A lysine on a loop of uncharacterized protein 029R, from Invertebrate iridescent virus 6, marks this target site, where the starting antibody Fv rings it with acidic side chains. All structures and binding changes below are computed predictions, not measurements.

Target sequence: MVERLGIAVEDRSPKLRKQAIRERFVLFKKNTERVEKYEYYAIRGQSIYINGRLSKLQSERYPKMIILLDIFCQPNPRNLFLRFKERIDGKSEWENNFTYAGNNIGCTKEMESDMIRIFNELDDEKRDV

Starting antibody: VH: QVQLVQSGAEVKKPGASVKVSCKASGYTFTKSFINWVRQAPRQGLEWMGMIRIDDGGTRYAQKFKDRVTMTRDTSTSTVYMELSSLRSEDTAVYYCARDLFPPRDIGFDYWGQGTLVTVSS VL: DIVMTQTPLSLSVTPGQPASISCRSSESLLEEEGDQLLYWYLHKPGQPPQLLIYLVSNRFSGVPDRFSGSGSGTDFTLKISRVEAEDVGVYYCMQEFEFPYTFGGGTKVEIK

Here is the predicted structure of the unmutated complex.
Amino acid sequence: MVERLGIAVEDRSPKLRKQAIRERFVLFKKNTERVEKYEYYAIRGQSIYINGRLSKLQSERYPKMIILLDIFCQPNPRNLFLRFKERIDGKSEWENNFTYAGNNIGCTKEMESDMIRIFNELDDEKRDV
Amino acid sequence: QVQLVQSGAEVKKPGASVKVSCKASGYTFTKSFINWVRQAPRQGLEWMGMIRIDDGGTRYAQKFKDRVTMTRDTSTSTVYMELSSLRSEDTAVYYCARDLFPPRDIGFDYWGQGTLVTVSS
Amino acid sequence: DIVMTQTPLSLSVTPGQPASISCRSSESLLEEEGDQLLYWYLHKPGQPPQLLIYLVSNRFSGVPDRFSGSGSGTDFTLKISRVEAEDVGVYYCMQEFEFPYTFGGGTKVEIK
Repeated sequence: MVERLGIAVEDRSPKLRKQAIRERFVLFKKNTERVEKYEYYAIRGQSIYINGRLSKLQSERYPKMIILLDIFCQPNPRNLFLRFKERIDGKSEWENNFTYAGNNIGCTKEMESDMIRIFNELDDEKRDV
Repeated sequence: QVQLVQSGAEVKKPGASVKVSCKASGYTFTKSFINWVRQAPRQGLEWMGMIRIDDGGTRYAQKFKDRVTMTRDTSTSTVYMELSSLRSEDTAVYYCARDLFPPRDIGFDYWGQGTLVTVSS
Repeated sequence: DIVMTQTPLSLSVTPGQPASISCRSSESLLEEEGDQLLYWYLHKPGQPPQLLIYLVSNRFSGVPDRFSGSGSGTDFTLKISRVEAEDVGVYYCMQEFEFPYTFGGGTKVEIK
């Protein structure tokens, strides 16, 4: 696992450099032994930085994390997590079932599959761009 | 009409255990954490731990982790806090307090009436 | 553990006059993104604690507008613009930034 792909020898091909700077979205469940206030965590950014962030979070904080989504996003001026917040805030039934603070997301166990589905739907909405 | 109703006062000897109950009503019980906070005489408020009602997951303050157990019974909408190996320093009023789940960051919006536990020889 | 330090320890206020209570955290409560998890409670004699202010500055439902919260980082303030008799009690700040949750030592407010 290379820590920074943007400068590595492998990143010098036009194709690999383009992949290295793509927006990437990762959603994971913390899966900790002691309860957390927020059970889920989302990170986003250029693909070249995400592997390092995941490795650090796993080794230092969430060793048993479960990756729920790992998406190389289509270009969009509004990131996937922001669009999720907007979708949720527009529906009263979901406003009370999903909460968030910084990179943290909270929902009940019964809503986890809905969260995953909504993120996938939002990403699919931009695939034709 | 959210309500948290706690069990009555208890008098215990050092070395014993106490189990305080907190019965919730007026909201969806599984959509909450219940926190336990105590206040010893002439002291401030001290957080002891919490339980997520949905799955029963717990988190305890390090000071209490070897002596406290929090459980819930969703069929009766009741949380229990058991504190073992009691000492005179455990004499306090014990409160249960609701925090919403999923987290809304509103804090402890509703509290039980408190349960006095007196530990004396 | 984050230590929350309140000043003053007690406060005698002439009815109708303002009061100000300071709360300092031993570590910054700021995150890169998100609200600061700082709360104010009032503990009146014979009653359980009641929530006044959440996320630094938001009044809880039913809390009069004479109560206001402010601050950032390590320094937070609760202000009462005009103290009334029903405001008597002990005020506590609390942080939920990291476990264990911790309260300040309390500020007793009395009427002169």

Antibody residues are marked HC (heavy chain) or LC (light chain) and numbered sequentially along each chain. Unmarked residues, including that lysine, Lys37, belong to the target. The starting antibody is the first working design.

## Design 1: CDR-H2 and CDR-L1

HC Thr58Phe and HC Arg59Ile replace residues hydrogen-bonded to the Val35 backbone; the arginine also pairs with Glu36. LC Glu33Thr alters a residue grazing Gly102 and Asn103. Computed binding goes down sharply, and the substitutions are discarded. No reliable pose emerges, so the missing Glu36 salt bridge is only a candidate cause.

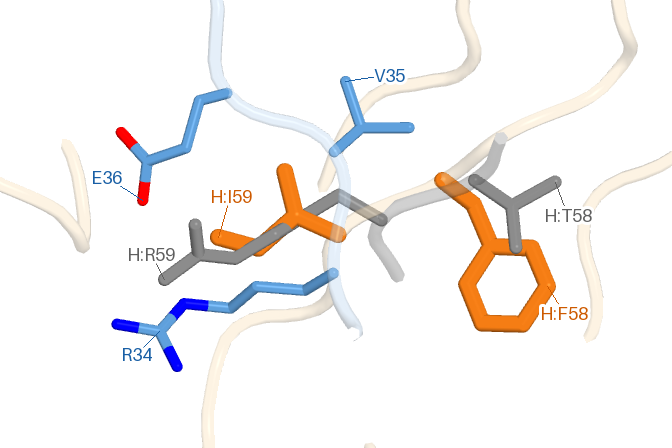
HC Arg59Ile and HC Thr58Phe (old side chains gray, new orange) with target Arg34, Val35 and Glu36 (blue). Here and below, any dashes link polar atoms that lie close in one sampled model; only those that persist from model to model count as bonds in the text.

## Design 2: CDR-H2 and CDR-H3

HC Asp99Gln removes a salt bridge to Lys37, and HC Arg104Tyr replaces a partner of Asn96 and Thr99. HC Asp55Trp and HC Gly57Val enlarge residues with little target contact. The set is predicted to weaken binding greatly and is dropped. The antibody's placement becomes uncertain, leaving the cause unresolved.

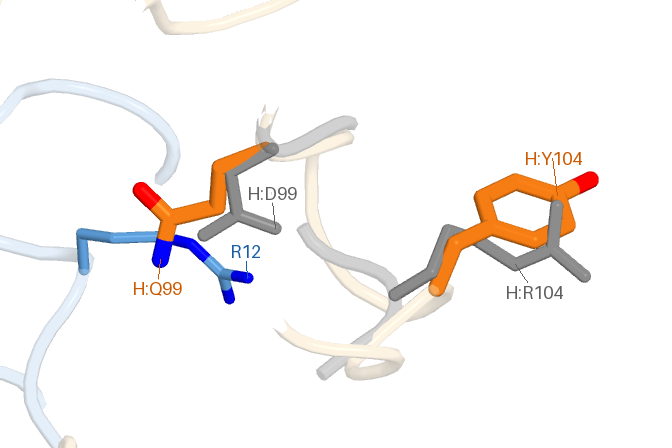
HC Arg104Tyr and HC Asp99Gln with target Arg12, the old antibody overlaid on the new pose.

## Design 3: Arginines in CDR-H3

HC Pro103Arg and HC Asp105Arg replace residues that both touch Lys37 and Tyr38. Predicted binding is severely reduced, and the working design stands. No dependable pose results, but a bulky cation in place of the aspartate beside Lys37 plausibly brings crowding and repulsion.

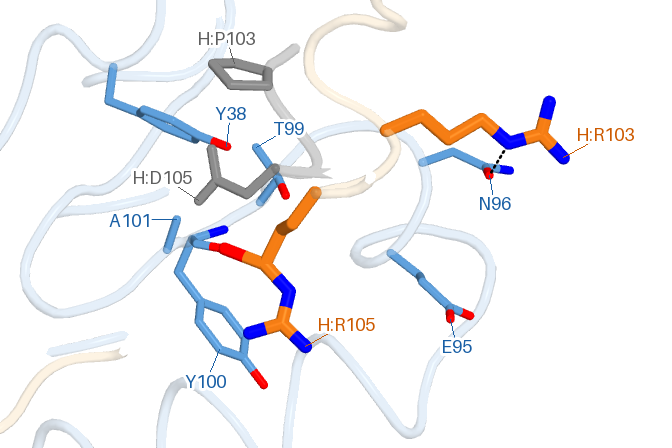
HC Pro103Arg and HC Asp105Arg with target Tyr38, Thr99 and Tyr100, the old antibody overlaid on the new pose.

## Design 4: Glycines in CDR-H3

HC Pro103Gly and HC Asp105Gly strip away the same side chains from Lys37 and Tyr38, while LC Glu32Asp shortens an acid with no stable partner. Computed binding goes up, and this becomes the working design.

Both glycines hydrogen-bond to the Tyr100 backbone, and HC Gly103 also bonds to Phe98 and Thr99. LC Asp32 gains a salt bridge to Arg53. Glycine is small and, unlike proline, has an amide hydrogen, which probably lets the loop pair with the target strand, although the LC substitution may share the credit.

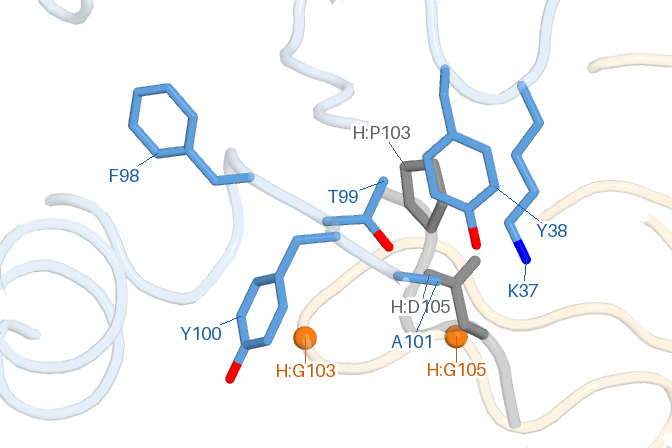
HC Pro103Gly and HC Asp105Gly with target Lys37, Tyr38 and Phe98 to Ala101, the old antibody overlaid on the new pose.

## Design 5: A proline and a shorter acid

HC Arg104Pro changes a residue resting on Tyr100, and LC Glu33Asp one paired with Arg44. Predicted binding is essentially unchanged, so neither is kept. The proline still meets Tyr100, and the aspartate pairs with Arg44 and Arg78, suggesting that both fill the old roles.

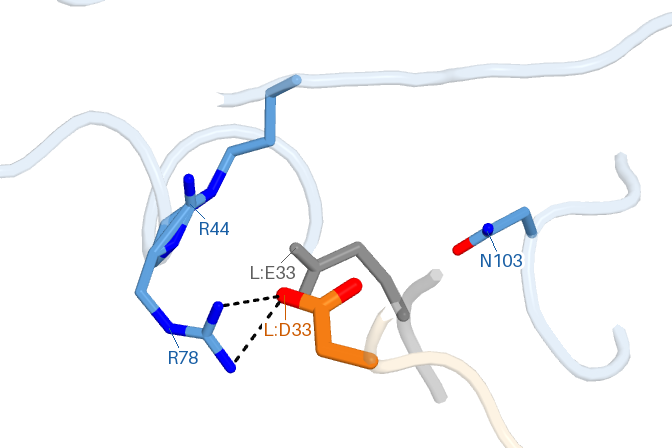
LC Glu33Asp with target Arg44, Arg78 and Asn103.

## Design 6: Both CDR3 loops

HC Pro102Ser replaces a residue lying against Asn96, and LC Phe97Lys one against Arg61. HC Leu100Val and HC Ile106Leu alter positions with little or no contact. Predicted binding is improved, and all are carried forward.

HC Ser102 forms a main-chain hydrogen bond with Phe98, while the other new residues scarcely reach the target. Removing proline may extend the strand pairing, though its effect is not isolated.

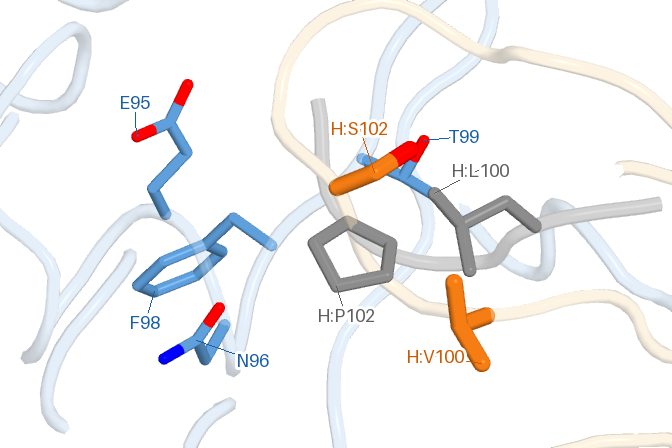
HC Pro102Ser and HC Leu100Val with target Asn96, Phe98 and Thr99.

## Design 7: The CDR-H3 tip and CDR-L1

HC Phe101Met replaces a ring spanning Asn97 to Thr99 and Gly106 to Thr108. HC Gly103Arg and HC Gly105Ser alter the strand-pairing glycines, and LC Glu33Tyr the partner of Arg44. Computed binding falls steeply, and none is retained.

The methionine shifts toward Lys37 and Tyr38, the serine bonds to Tyr38 instead of Tyr100, and the tyrosine packs broadly but forms no salt bridge. CDR-H3 has probably slipped from its seat on the strands.

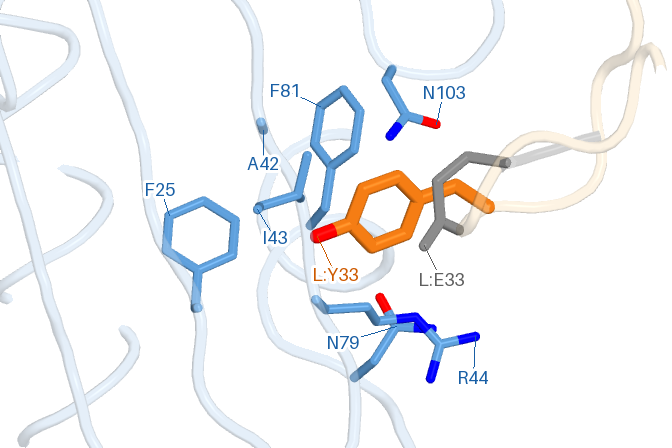
LC Glu33Tyr with target Phe25, Arg44, Phe81 and Asn103.

## Design 8: A tryptophan and charge reversals

LC Asp32Lys and LC Glu33Asp change the partners of Arg53 and Arg44, respectively. HC Gly107Trp and LC Lys97Glu replace residues that brush Lys37 and Arg61. Together they are predicted to weaken binding and are set aside.

LC Lys32 pairs with Glu60 but sits near the like charge of Lys56, and LC Asp33 switches to Arg53. The tryptophan lies against Lys37, Tyr38 and Ala101, while HC Gly103 loses its bonds to Thr99 and Tyr100. The new contacts may come at the expense of strand pairing.

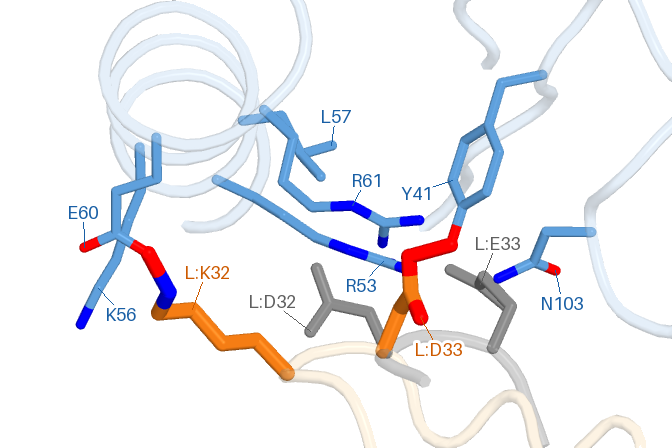
LC Glu33Asp and LC Asp32Lys with target Tyr41, Arg53, Lys56 and Glu60, the old antibody overlaid on the new pose.

## Design 9: An arginine and the CDR-L1 acids

HC Gly103Arg adds a side chain where the loop bonds to the strand, while LC Asp32Ser and LC Glu33Asp alter the partners of Arg53 and Arg44. Computed binding holds about level, and the working design stays.

The arginine keeps the backbone bonds to Phe98 and Tyr100 and pairs with Asp89. This may offset losses in CDR-L1, where the serine only hydrogen-bonds to Arg53 and the aspartate disengages.

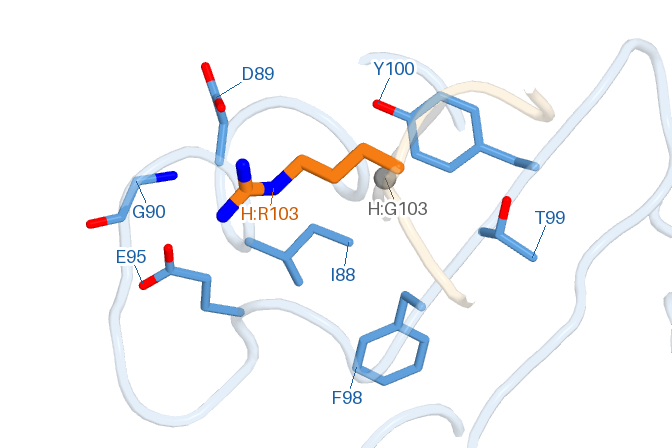
HC Gly103Arg with target Asp89, Phe98 and Tyr100.

## Design 10: Around target Lys37

HC Asp99Ala removes a salt bridge to Lys37, and LC Tyr101Phe takes the hydroxyl from a ring grazing that lysine. Predicted binding improves slightly, giving a new working design.

Neither new residue makes much contact, but HC Met50 now meets Lys37 and HC Thr58 regains its bond to Val35. Because LC Glu96 still pairs with the lysine, another acid may not repay the cost of shedding its water.

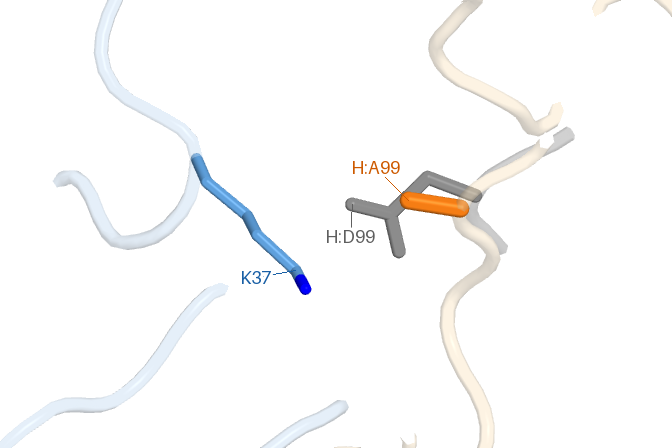
HC Asp99Ala with target Lys37.

## Design 11: CDR-H2, CDR-H3 and CDR-L1

HC Phe101Gln replaces the ring across the strands, and HC Asp54Ala a contact with Lys109. HC Gly103Arg and LC Glu33Asp recur beside Tyr100 and Arg44. A large reduction in predicted binding follows, and the set is dropped.

The glutamine only skims the ring's former surface, and the alanine loses Lys109. The arginine pairs with Asp89 and the aspartate with Lys85. Since those last two substitutions are tolerated in design 9, loss of aromatic packing is the leading suspect.

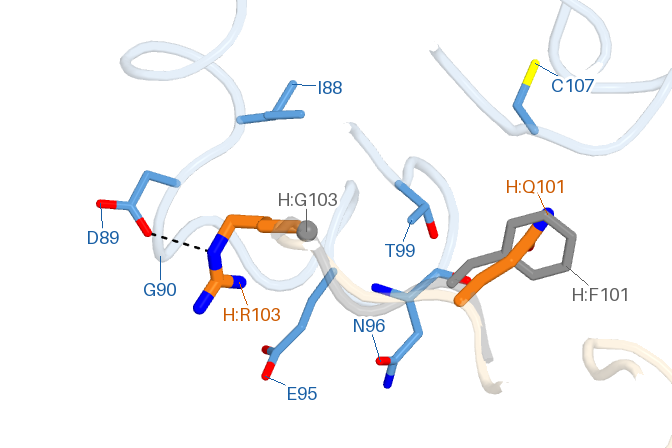
HC Gly103Arg and HC Phe101Gln with target Asp89, Asn96, Thr99 and Cys107.

## Design 12: Exchanging charged and hydrophobic residues

HC Phe101Glu puts an acid in the ring's place, and HC Arg52Tyr removes a salt bridge to Glu39. HC Arg104Ile and LC Glu31Tyr change partners of Tyr100 and Tyr41. Computed binding drops far below that of the working design, which is retained. Without a trustworthy pose, the cost of burying a charge at the ring's site is just one possible explanation.

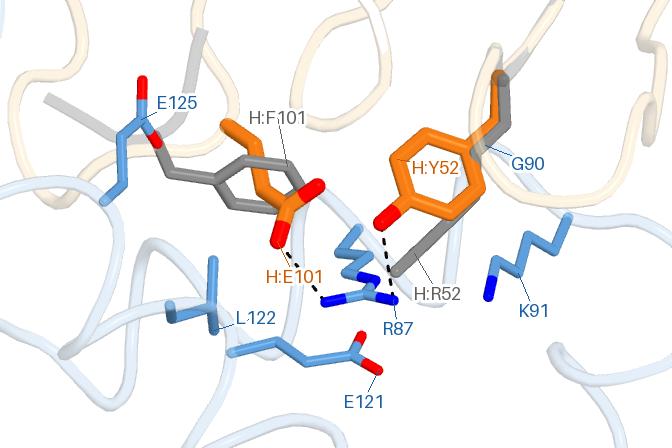
HC Phe101Glu and HC Arg52Tyr with target Arg87, Lys91, Glu121 and Glu125, the old antibody overlaid on the new pose.

## Design 13: Revisiting starting residues

HC Ala99Asp, HC Gly103Pro and LC Asp32Glu restore starting residues at positions touching Lys37, the strand and Arg53, respectively. LC Phe99Pro replaces a marginal contact with Val35 to Lys37. Predicted binding is reduced, and nothing is carried forward.

The acids pair with Lys37 and Arg53, but HC Pro103 rests against the target without the glycine's backbone bonds. Proline's missing amide hydrogen likely contributes.

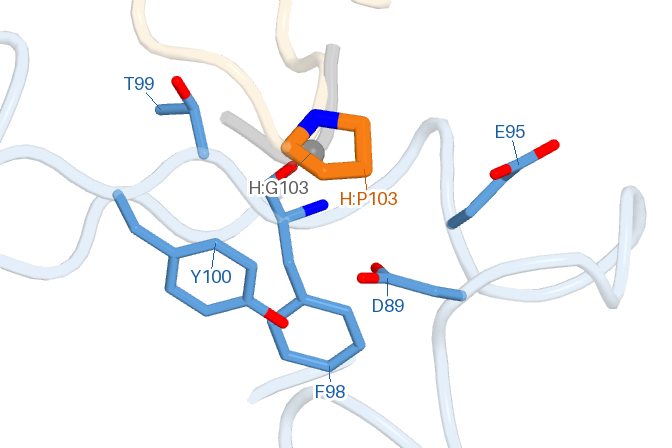
HC Gly103Pro with target Asp89, Glu95 and Phe98 to Tyr100.

## Design 14: Hydrophobic HC substitutions

HC Phe101Val shrinks the residue spanning the strands, HC Arg52Trp replaces the partner of Glu39, and HC Gly57Val enlarges a residue near Val35. The combination is predicted to weaken binding markedly and is discarded.

HC Val101 covers Asn97 to Thr99 but no longer Gly106 to Thr108, and the tryptophan makes only glancing contact. Packing of HC Val57 against Val35 apparently cannot compensate.

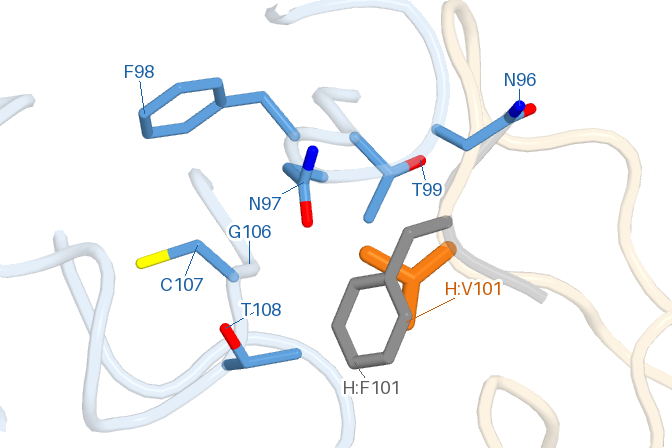
HC Phe101Val with target Asn96 to Thr99 and Gly106 to Thr108.

## Design 15: A CDR-H3 leucine and CDR-L1

HC Gly105Leu replaces a glycine bonded to Tyr100. LC Asp32Ser, LC Asp35His and LC Leu37Trp alter residues that pair with Arg53, graze Gly102 and rest on Ala101, respectively. Computed binding goes down greatly, and the working design stands. The pose is unreliable, but crowding near Tyr100 and Ala101 is plausible, since LC Asp32Ser is tolerated in design 9.

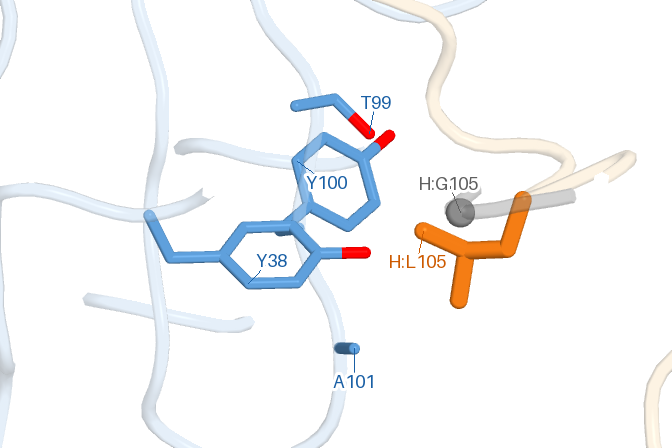
HC Gly105Leu with target Tyr38, Thr99, Tyr100 and Ala101.

## What the target favors

Design 10, which includes the substitutions of designs 4 and 6, is the best overall, with a confidently modelled interface and predicted binding far above the start.

Final antibody: VH: QVQLVQSGAEVKKPGASVKVSCKASGYTFTKSFINWVRQAPRQGLEWMGMIRIDDGGTRYAQKFKDRVTMTRDTSTSTVYMELSSLRSEDTAVYYCARAVFSGRGLGFDYWGQGTLVTVSS VL: DIVMTQTPLSLSVTPGQPASISCRSSESLLEDEGDQLLYWYLHKPGQPPQLLIYLVSNRFSGVPDRFSGSGSGTDFTLKISRVEAEDVGVYYCMQEKEFPFTFGGGTKVEIK

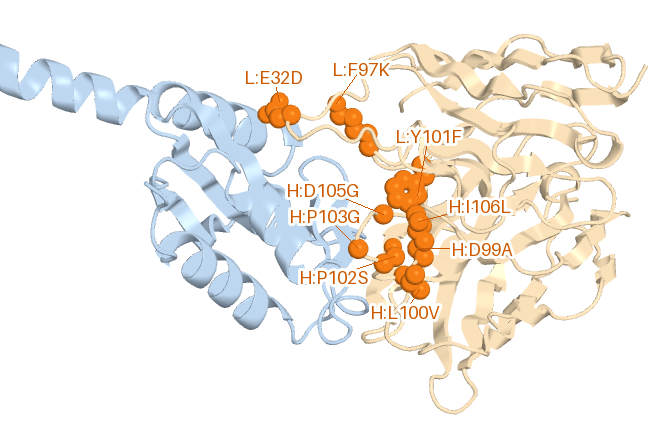
The final complex, with the target pale blue, the antibody pale orange and side chains that differ from the start as orange spheres.

The predictions favor a CDR-H3 whose backbone pairs with target Phe98 to Tyr100, through HC Ser102, HC Gly103 (where arginine also fits) and HC Gly105. Beside it, the aromatic ring of HC Phe101 reaches across to Gly106 to Thr108. Complementary charges surround this core: LC Asp32 and LC Glu33 meet Arg53 and Arg44, while HC Arg52 and HC Arg59 meet Glu39 and Glu36. Lys37 appears adequately served by LC Glu96, with hydrophobic packing from HC Phe33 and HC Met50.

The predictions disfavor replacing HC Phe101, proline at HC position 103, a side chain at HC position 105, and losing the CDR-H2 arginines. Because every design combines substitutions, these single-position preferences remain inferences.